The target was the divalent-cation tolerance protein CutA from Xanthobacter: MQPRLVYTTFPAREAAEEVARALVEARLVACANILPGMVSIYRWAGQVERADEVVMILKTTSARASDVVEAVRARHPYEVPAILVLPVEGGLAAYLGWIGAEVADEPA

The starting design was an 81-residue helical minibinder: SKRAELKELDARFREIVEEYADGKVPLTEDLVDELERIVDRAEELAKLVDPYEEFKAARLRKNLAKLKRYLARQQAEEAAR

The predicted pose of the binder on its target:
């Protein structure tokens, strides 16, 4: 088992919470962290825009990361959401073990 | 169905914005009024479907607000000339 983080952003906390709950219940992720107060700077329709959004970080395993990406995409209010898989080089062994224990090895 | 109409409304909104962004149509009060009718209908329908559709409709409203700011800026620049 190798741990993975999945970084994604949402337009509102409520949208992120709904997705997070579904993924934890399905045991696709061990937990989800939702961080408010993110400012997004981006180009839209030829101009630079600013939005208040939230960041969601999902903790999962290498075996399930692609399933997590698809599960987030399917439930996301954006057509092309930011969903990025990040490696975990190391960490507290007990915490990494907990991630592996909570994430199901395959779909239920 | 409501979901099919929501999908069509979203596609119409995106198409209009793309035409503006590509320089094919100007940003005018008439264009904004048309987009506002699309967003009004989408918000109305989304309330009857689920929170996911409500979040999508809210995104259309936010994008419309951007276009209103662009139009106001454009009008202010014209007035300053």

The site on CutA ran from helical residues, including E14, A15 and R75, across a loop bearing P77, Y78 and E79, to strand residues Y42, W44, Q47 and E49 and the nearby loop residue A45. Binder helix 3 lay along most of this surface, while helix 1 met target W44, A45 and E79. All structures and binding outcomes described here were computational predictions, not measurements. Each variant was made from, and compared with, the best design so far, called the reference.

The first variant combined F55→D with Y70→W and was disfavored by the calculation. In the starting design, binder F55 rested against target E14 and A15, and binder Y70 lay against target W44, Q47 and E49, hydrogen bonding to the last. The variant could not be placed reliably on the target. An aspartate near an acidic residue and the loss of the tyrosine hydroxyl were both plausible costs, but their effects could not be separated.

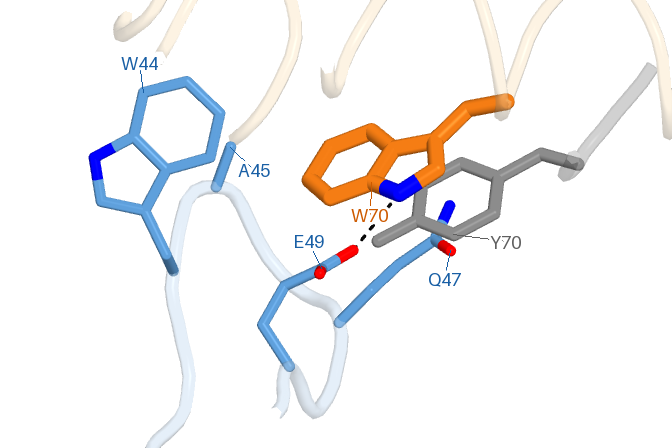
Binder Y70→W, with the old side chain in gray, the new one in orange, and target W44, A45, Q47 and E49 in blue. Only one of the repeated predictions is pictured each time, with dashes for its possible hydrogen bonds; the discussion ignores those that don't recur across predictions.

F55→G left predicted binding about the same. Removing the ring gave up the packing against target E14 and A15, and the glycine only grazed target P77. The ring therefore seemed to contribute little in the starting design, which remained the reference.

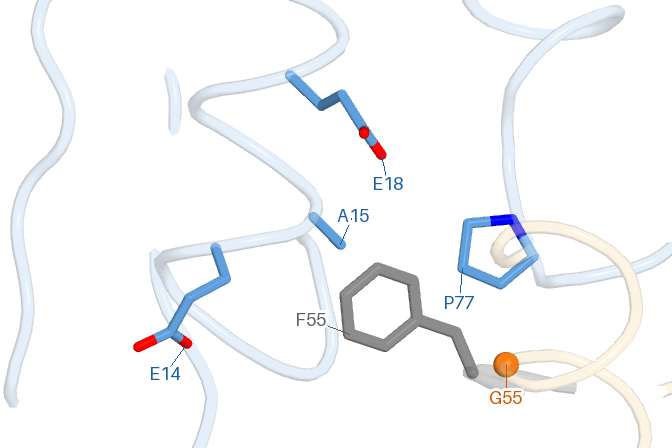
Binder F55→G beside target E14, A15, E18 and P77.

R59→N was predicted to strengthen binding greatly. Both side chains lay against target Y78, so that contact alone did not explain the gain. Nearby, however, binder Y52 now reached target E18 and V19, and binder F55 extended to target E18 and P77. A short, neutral residue may have let this part of helix 3 settle more closely than the long arginine had allowed. This variant became the reference.

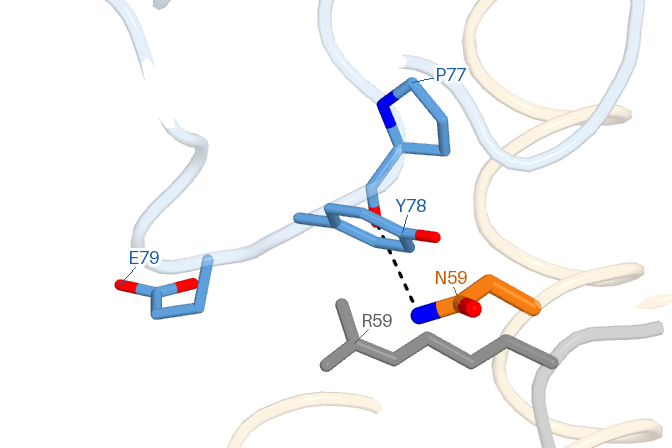
Binder R59→N with target loop residues P77, Y78 and E79.

The pair N63→A and K66→Y was strongly disfavored. In the reference, both binder residues leaned on target W44, and K66 also touched target E49 and hydrogen bonded to target Y42. No dependable binding arrangement emerged for the variant. Shrinking one neighbor of the tryptophan while making another bulkier may have spoiled the fit against the strands, although neither change could be blamed individually.

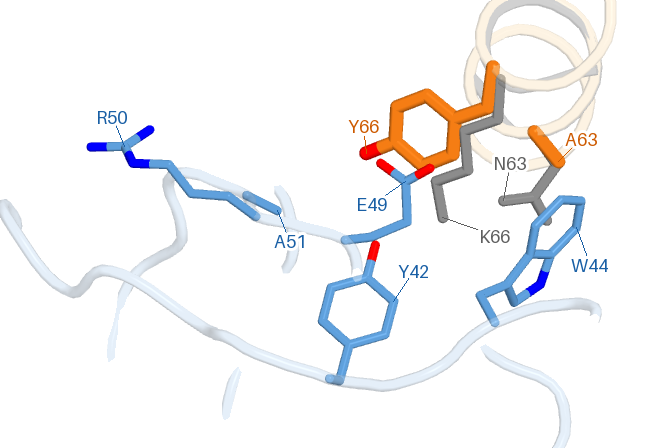
Binder K66→Y and N63→A, overlaid on the reference pose, with target Y42, W44, E49, R50 and A51.

Combining R14→K with Y52→E was predicted to weaken binding sharply. Lysine at binder position 14 preserved the packing and salt bridge with target E79. Binder Y52 had covered target E18, V19 and R75 and hydrogen bonded to the E18 backbone, whereas glutamate retained only R75, with which it formed a salt bridge. The contacts pointed to position 52 as the likelier cause, suggesting that a new charge pair was a poor exchange for the tyrosine's broad packing and hydrogen bond.

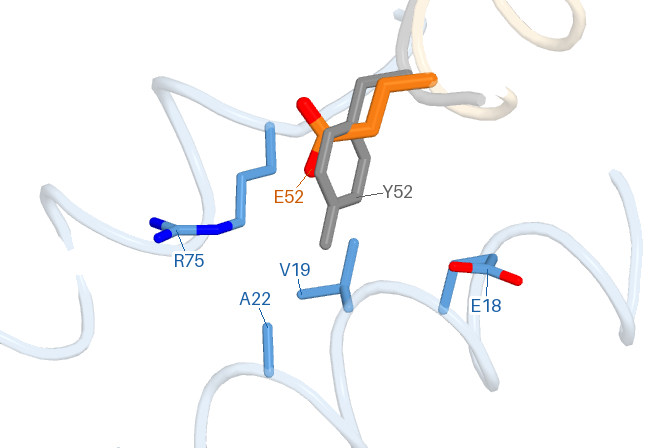
Binder Y52→E among target E18, V19, A22 and R75.

The calculation was essentially indifferent to R14→H together with A21→S. Histidine lost the arginine's salt bridge to target E79 and scarcely reached that residue, while serine sat against target A45 as alanine had. Unless the changes offset each other, the salt bridge was worth little, as is common for charge pairs exposed to water. Neither change was carried forward.

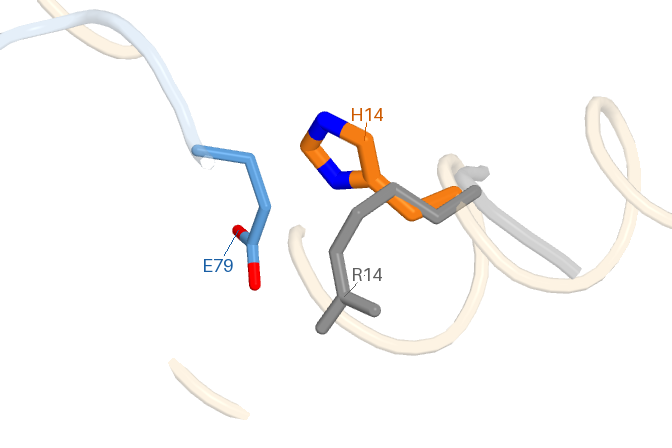
Binder R14→H near target E79.

A variant carrying A21→G and Y70→R was heavily disfavored by the calculation. Binder A21 had touched target A45, and binder Y70 had spanned target W44, Q47 and E49, but the new complex was too uncertain for contacts to be assigned. Glycine removes a packing methyl group and tends to destabilize helices, and arginine replaces a rigid ring with a flexible chain. Either could have loosened this end of the interface.

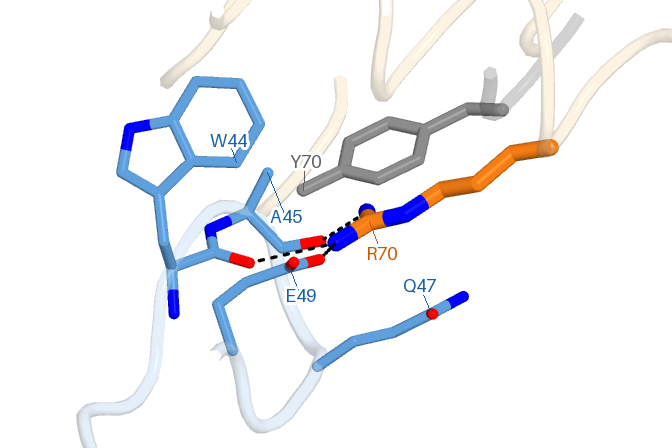
Binder Y70→R with target W44, A45, Q47 and E49.

With P51→K and F55→Y, predicted binding hardly moved. Binder P51 had rested on target E18, while the lysine found no lasting partner. Tyrosine at position 55 kept the phenylalanine's contacts with target A15, E18 and P77 but not E14, and the hydrogen bond from binder Y52 to the target E18 backbone disappeared. These losses were apparently tolerable or compensated, and the reference was retained.

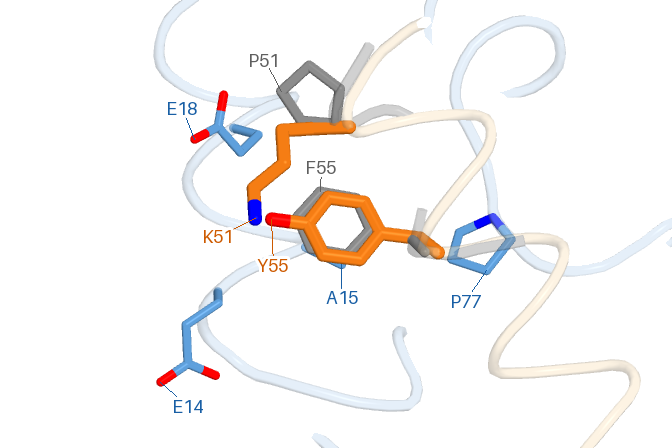
Binder F55→Y and P51→K alongside target E14, A15, E18 and P77.

D10→E with R69→L was predicted to weaken binding substantially. Binder D10 had sat close to the like charge of target E79, and the glutamate made no persistent contact. Leucine at position 69 gave up the salt bridge to target E49 without gaining any packing, and binder R73 also lost its hydrogen bond to target Q47. Since easing a repulsion should not in itself be harmful, the loss of polar contacts along the strand was the more plausible explanation.

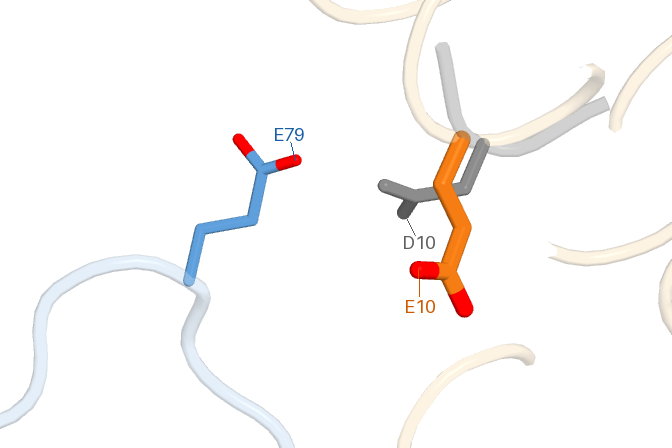
Binder D10→E near target E79.

The single change K66→A was strongly disfavored. Alanine could neither hydrogen bond to target Y42 nor match the lysine's reach across target W44 and E49, and the calculation yielded no trustworthy pose. Here the loss could be assigned to one position. Lysine probably suited it because its hydrocarbon stem could lie on the tryptophan while its charged tip donated a hydrogen bond near an acidic residue.

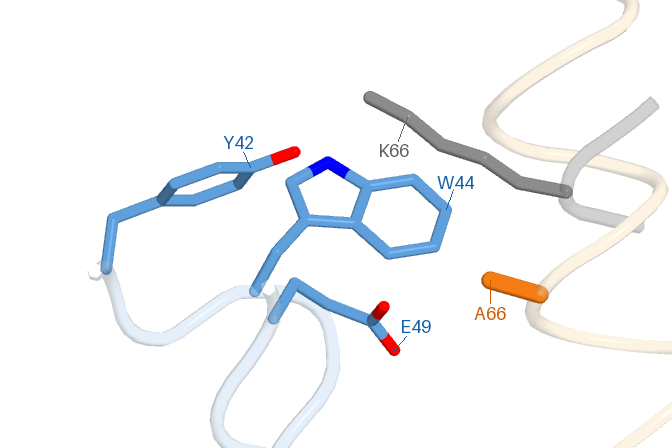
Binder K66→A facing target Y42, W44 and E49.

Pairing F55→Q with Y70→R was predicted to weaken binding. Glutamine kept only target A15 from the patch that binder F55 had covered. Arginine at position 70 lay against target W44 and Q47, hydrogen bonded to the backbone of target W44 and A45, and formed a salt bridge with target E49. However, binder R69 lost its own salt bridge to that glutamate, and binder Y52 lost its hydrogen bond to the target E18 backbone. The new arginine may thus have displaced its neighbor, and its added polar contacts did not make up for the variant's losses.

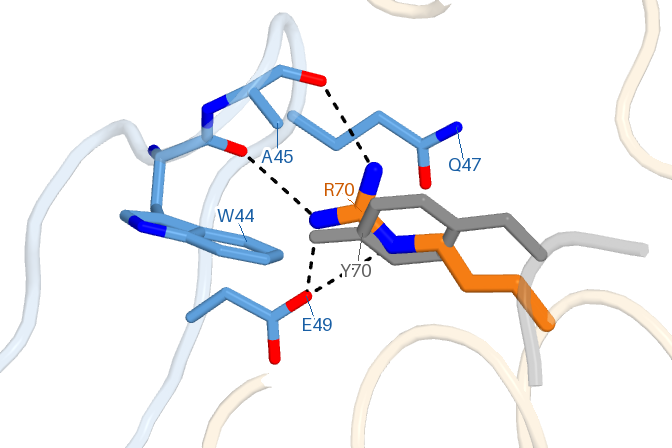
Binder Y70→R beside target W44, A45, Q47 and E49.

P51→K together with K62→R was favored by the calculation. Lysine at position 51 lay against target E18, as proline had, and arginine at position 62 settled onto target P11, which the original lysine had only brushed. The broad guanidinium group may have improved packing, and a positive charge near target E18 may also have helped. P51→K had brought no net gain alongside F55→Y, which hinted at a role for R62, but neither change was tested alone. Both entered the reference.

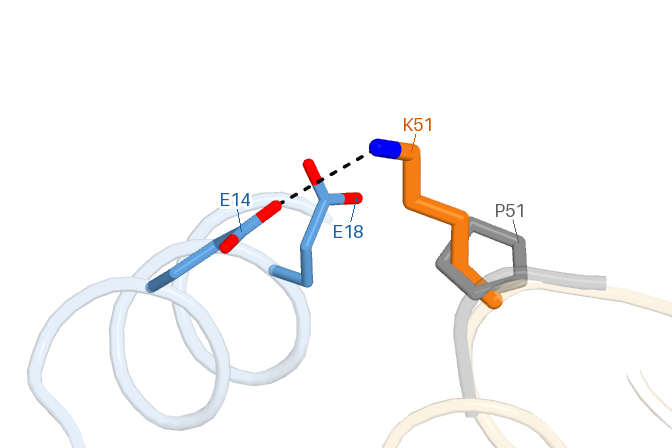
Binder P51→K with target E14 and E18.

On its own, K66→Y was predicted to weaken binding greatly. The reference lysine still hydrogen bonded to target Y42 and lay against target W44 and E49, whereas the tyrosine variant had no well-defined placement. With both a small residue and a large aromatic one disfavored, the position appeared to depend on the lysine's particular combination of reach, flexibility and charge.

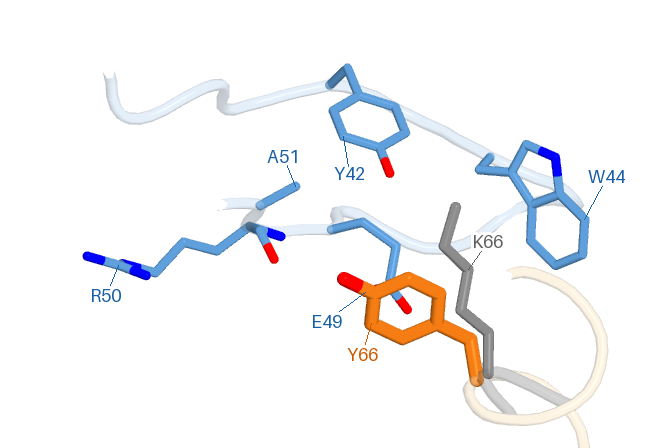
Binder K66→Y, superimposed on the reference pose, with target Y42, W44, E49, R50 and A51.

The changes D10→R and A58→E were together predicted to strengthen binding. Arginine removed the negative charge that binder D10 had held near target E79, although it only skimmed that residue. Position 58 made no sustained target contact as either alanine or glutamate. Elsewhere, binder K56 gained a hydrogen bond to the backbone of target A74 and packing against target H76. Relief of repulsion may have allowed a closer approach to the loop, though an indirect contribution from binder E58 could not be excluded. Both changes were carried forward.

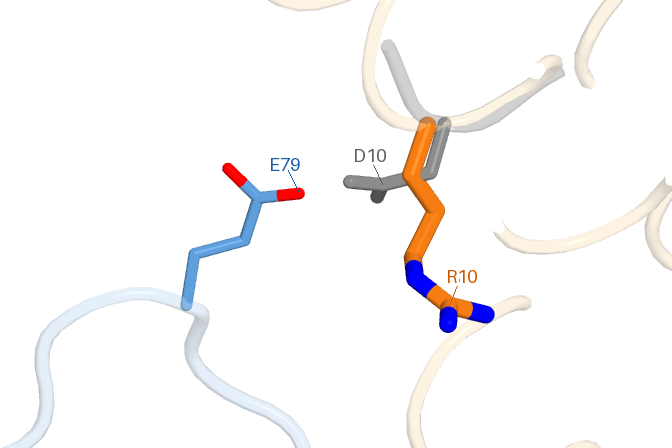
Binder D10→R near target E79.

N59→M was disfavored relative to this new reference. The asparagine lay against target P77 and Y78, and methionine kept those contacts while also reaching target P11. Binder R62 in turn stopped packing against that proline and hydrogen bonded to its backbone instead. The longer side chain may have crowded the arginine out of a better position.

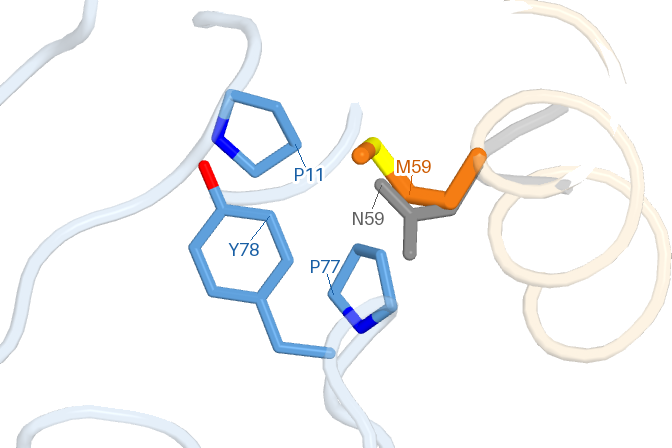
Binder N59→M with target P11, P77 and Y78.

N59→W was also predicted to weaken binding. Tryptophan added target P11 to the contacts with P77 and Y78, and binder R62 again exchanged its packing on the proline for a backbone hydrogen bond. Arginine, methionine and tryptophan differ widely in chemistry, yet each fared worse than asparagine, which suggested that space at position 59 was limited.

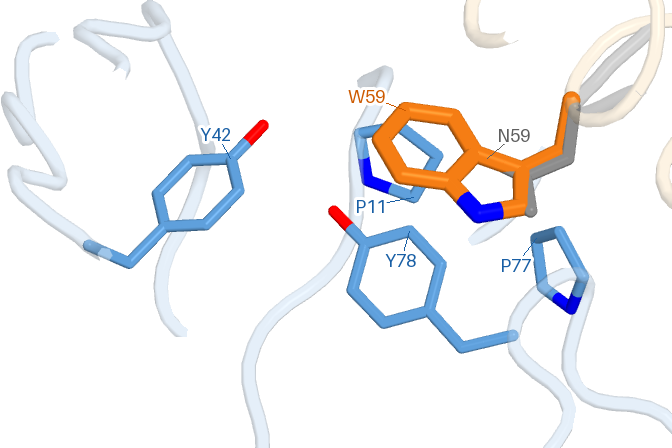
Binder N59→W among target P11, Y42, P77 and Y78.

The best design overall carried D10→R, P51→K, A58→E, R59→N and K62→R, and was strongly favored over the start, with a confidently predicted interface: SKRAELKELRARFREIVEEYADGKVPLTEDLVDELERIVDRAEELAKLVDKYEEFKAENLRRNLAKLKRYLARQQAEEAAR

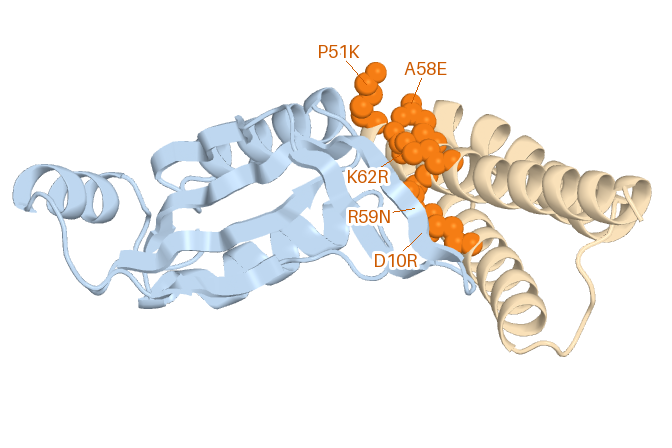
The final complex, with the target in pale blue, the binder in pale orange, and side chains that differ from the start as orange spheres.

Taken together, the predictions favored a binder whose helix 3 engaged both ends of the site. At the strand end, the clearest preference was for lysine at binder position 66, against target Y42, W44 and E49. Binder Y70 supplied aromatic packing and a hydrogen bond there, and binder R69 a salt bridge to target E49, although the evidence for both came from paired changes. Binder V17, N63 and L67 also surrounded target W44, Y20 and A21 met target A45, and R73 hydrogen bonded to target Q47. At the helical end, the predictions appeared to favor tyrosine at binder position 52, spread across target E18, V19 and R75.

Between these ends, the calculation favored a compact asparagine at binder position 59, against target P77 and Y78. It also favored binder K51 and R62 as a pair, beside target E18 and P11, and binder R10 and E58 as a pair, which removed an acidic residue from the vicinity of target E79. Binder positions 14 and 55 tolerated some substitutions. The predictions argued against long or bulky side chains at 59, against alanine or tyrosine at 66 and, less directly, against giving up R69 or trading the tyrosines at 52 and 70 for charged residues, even when those formed new salt bridges.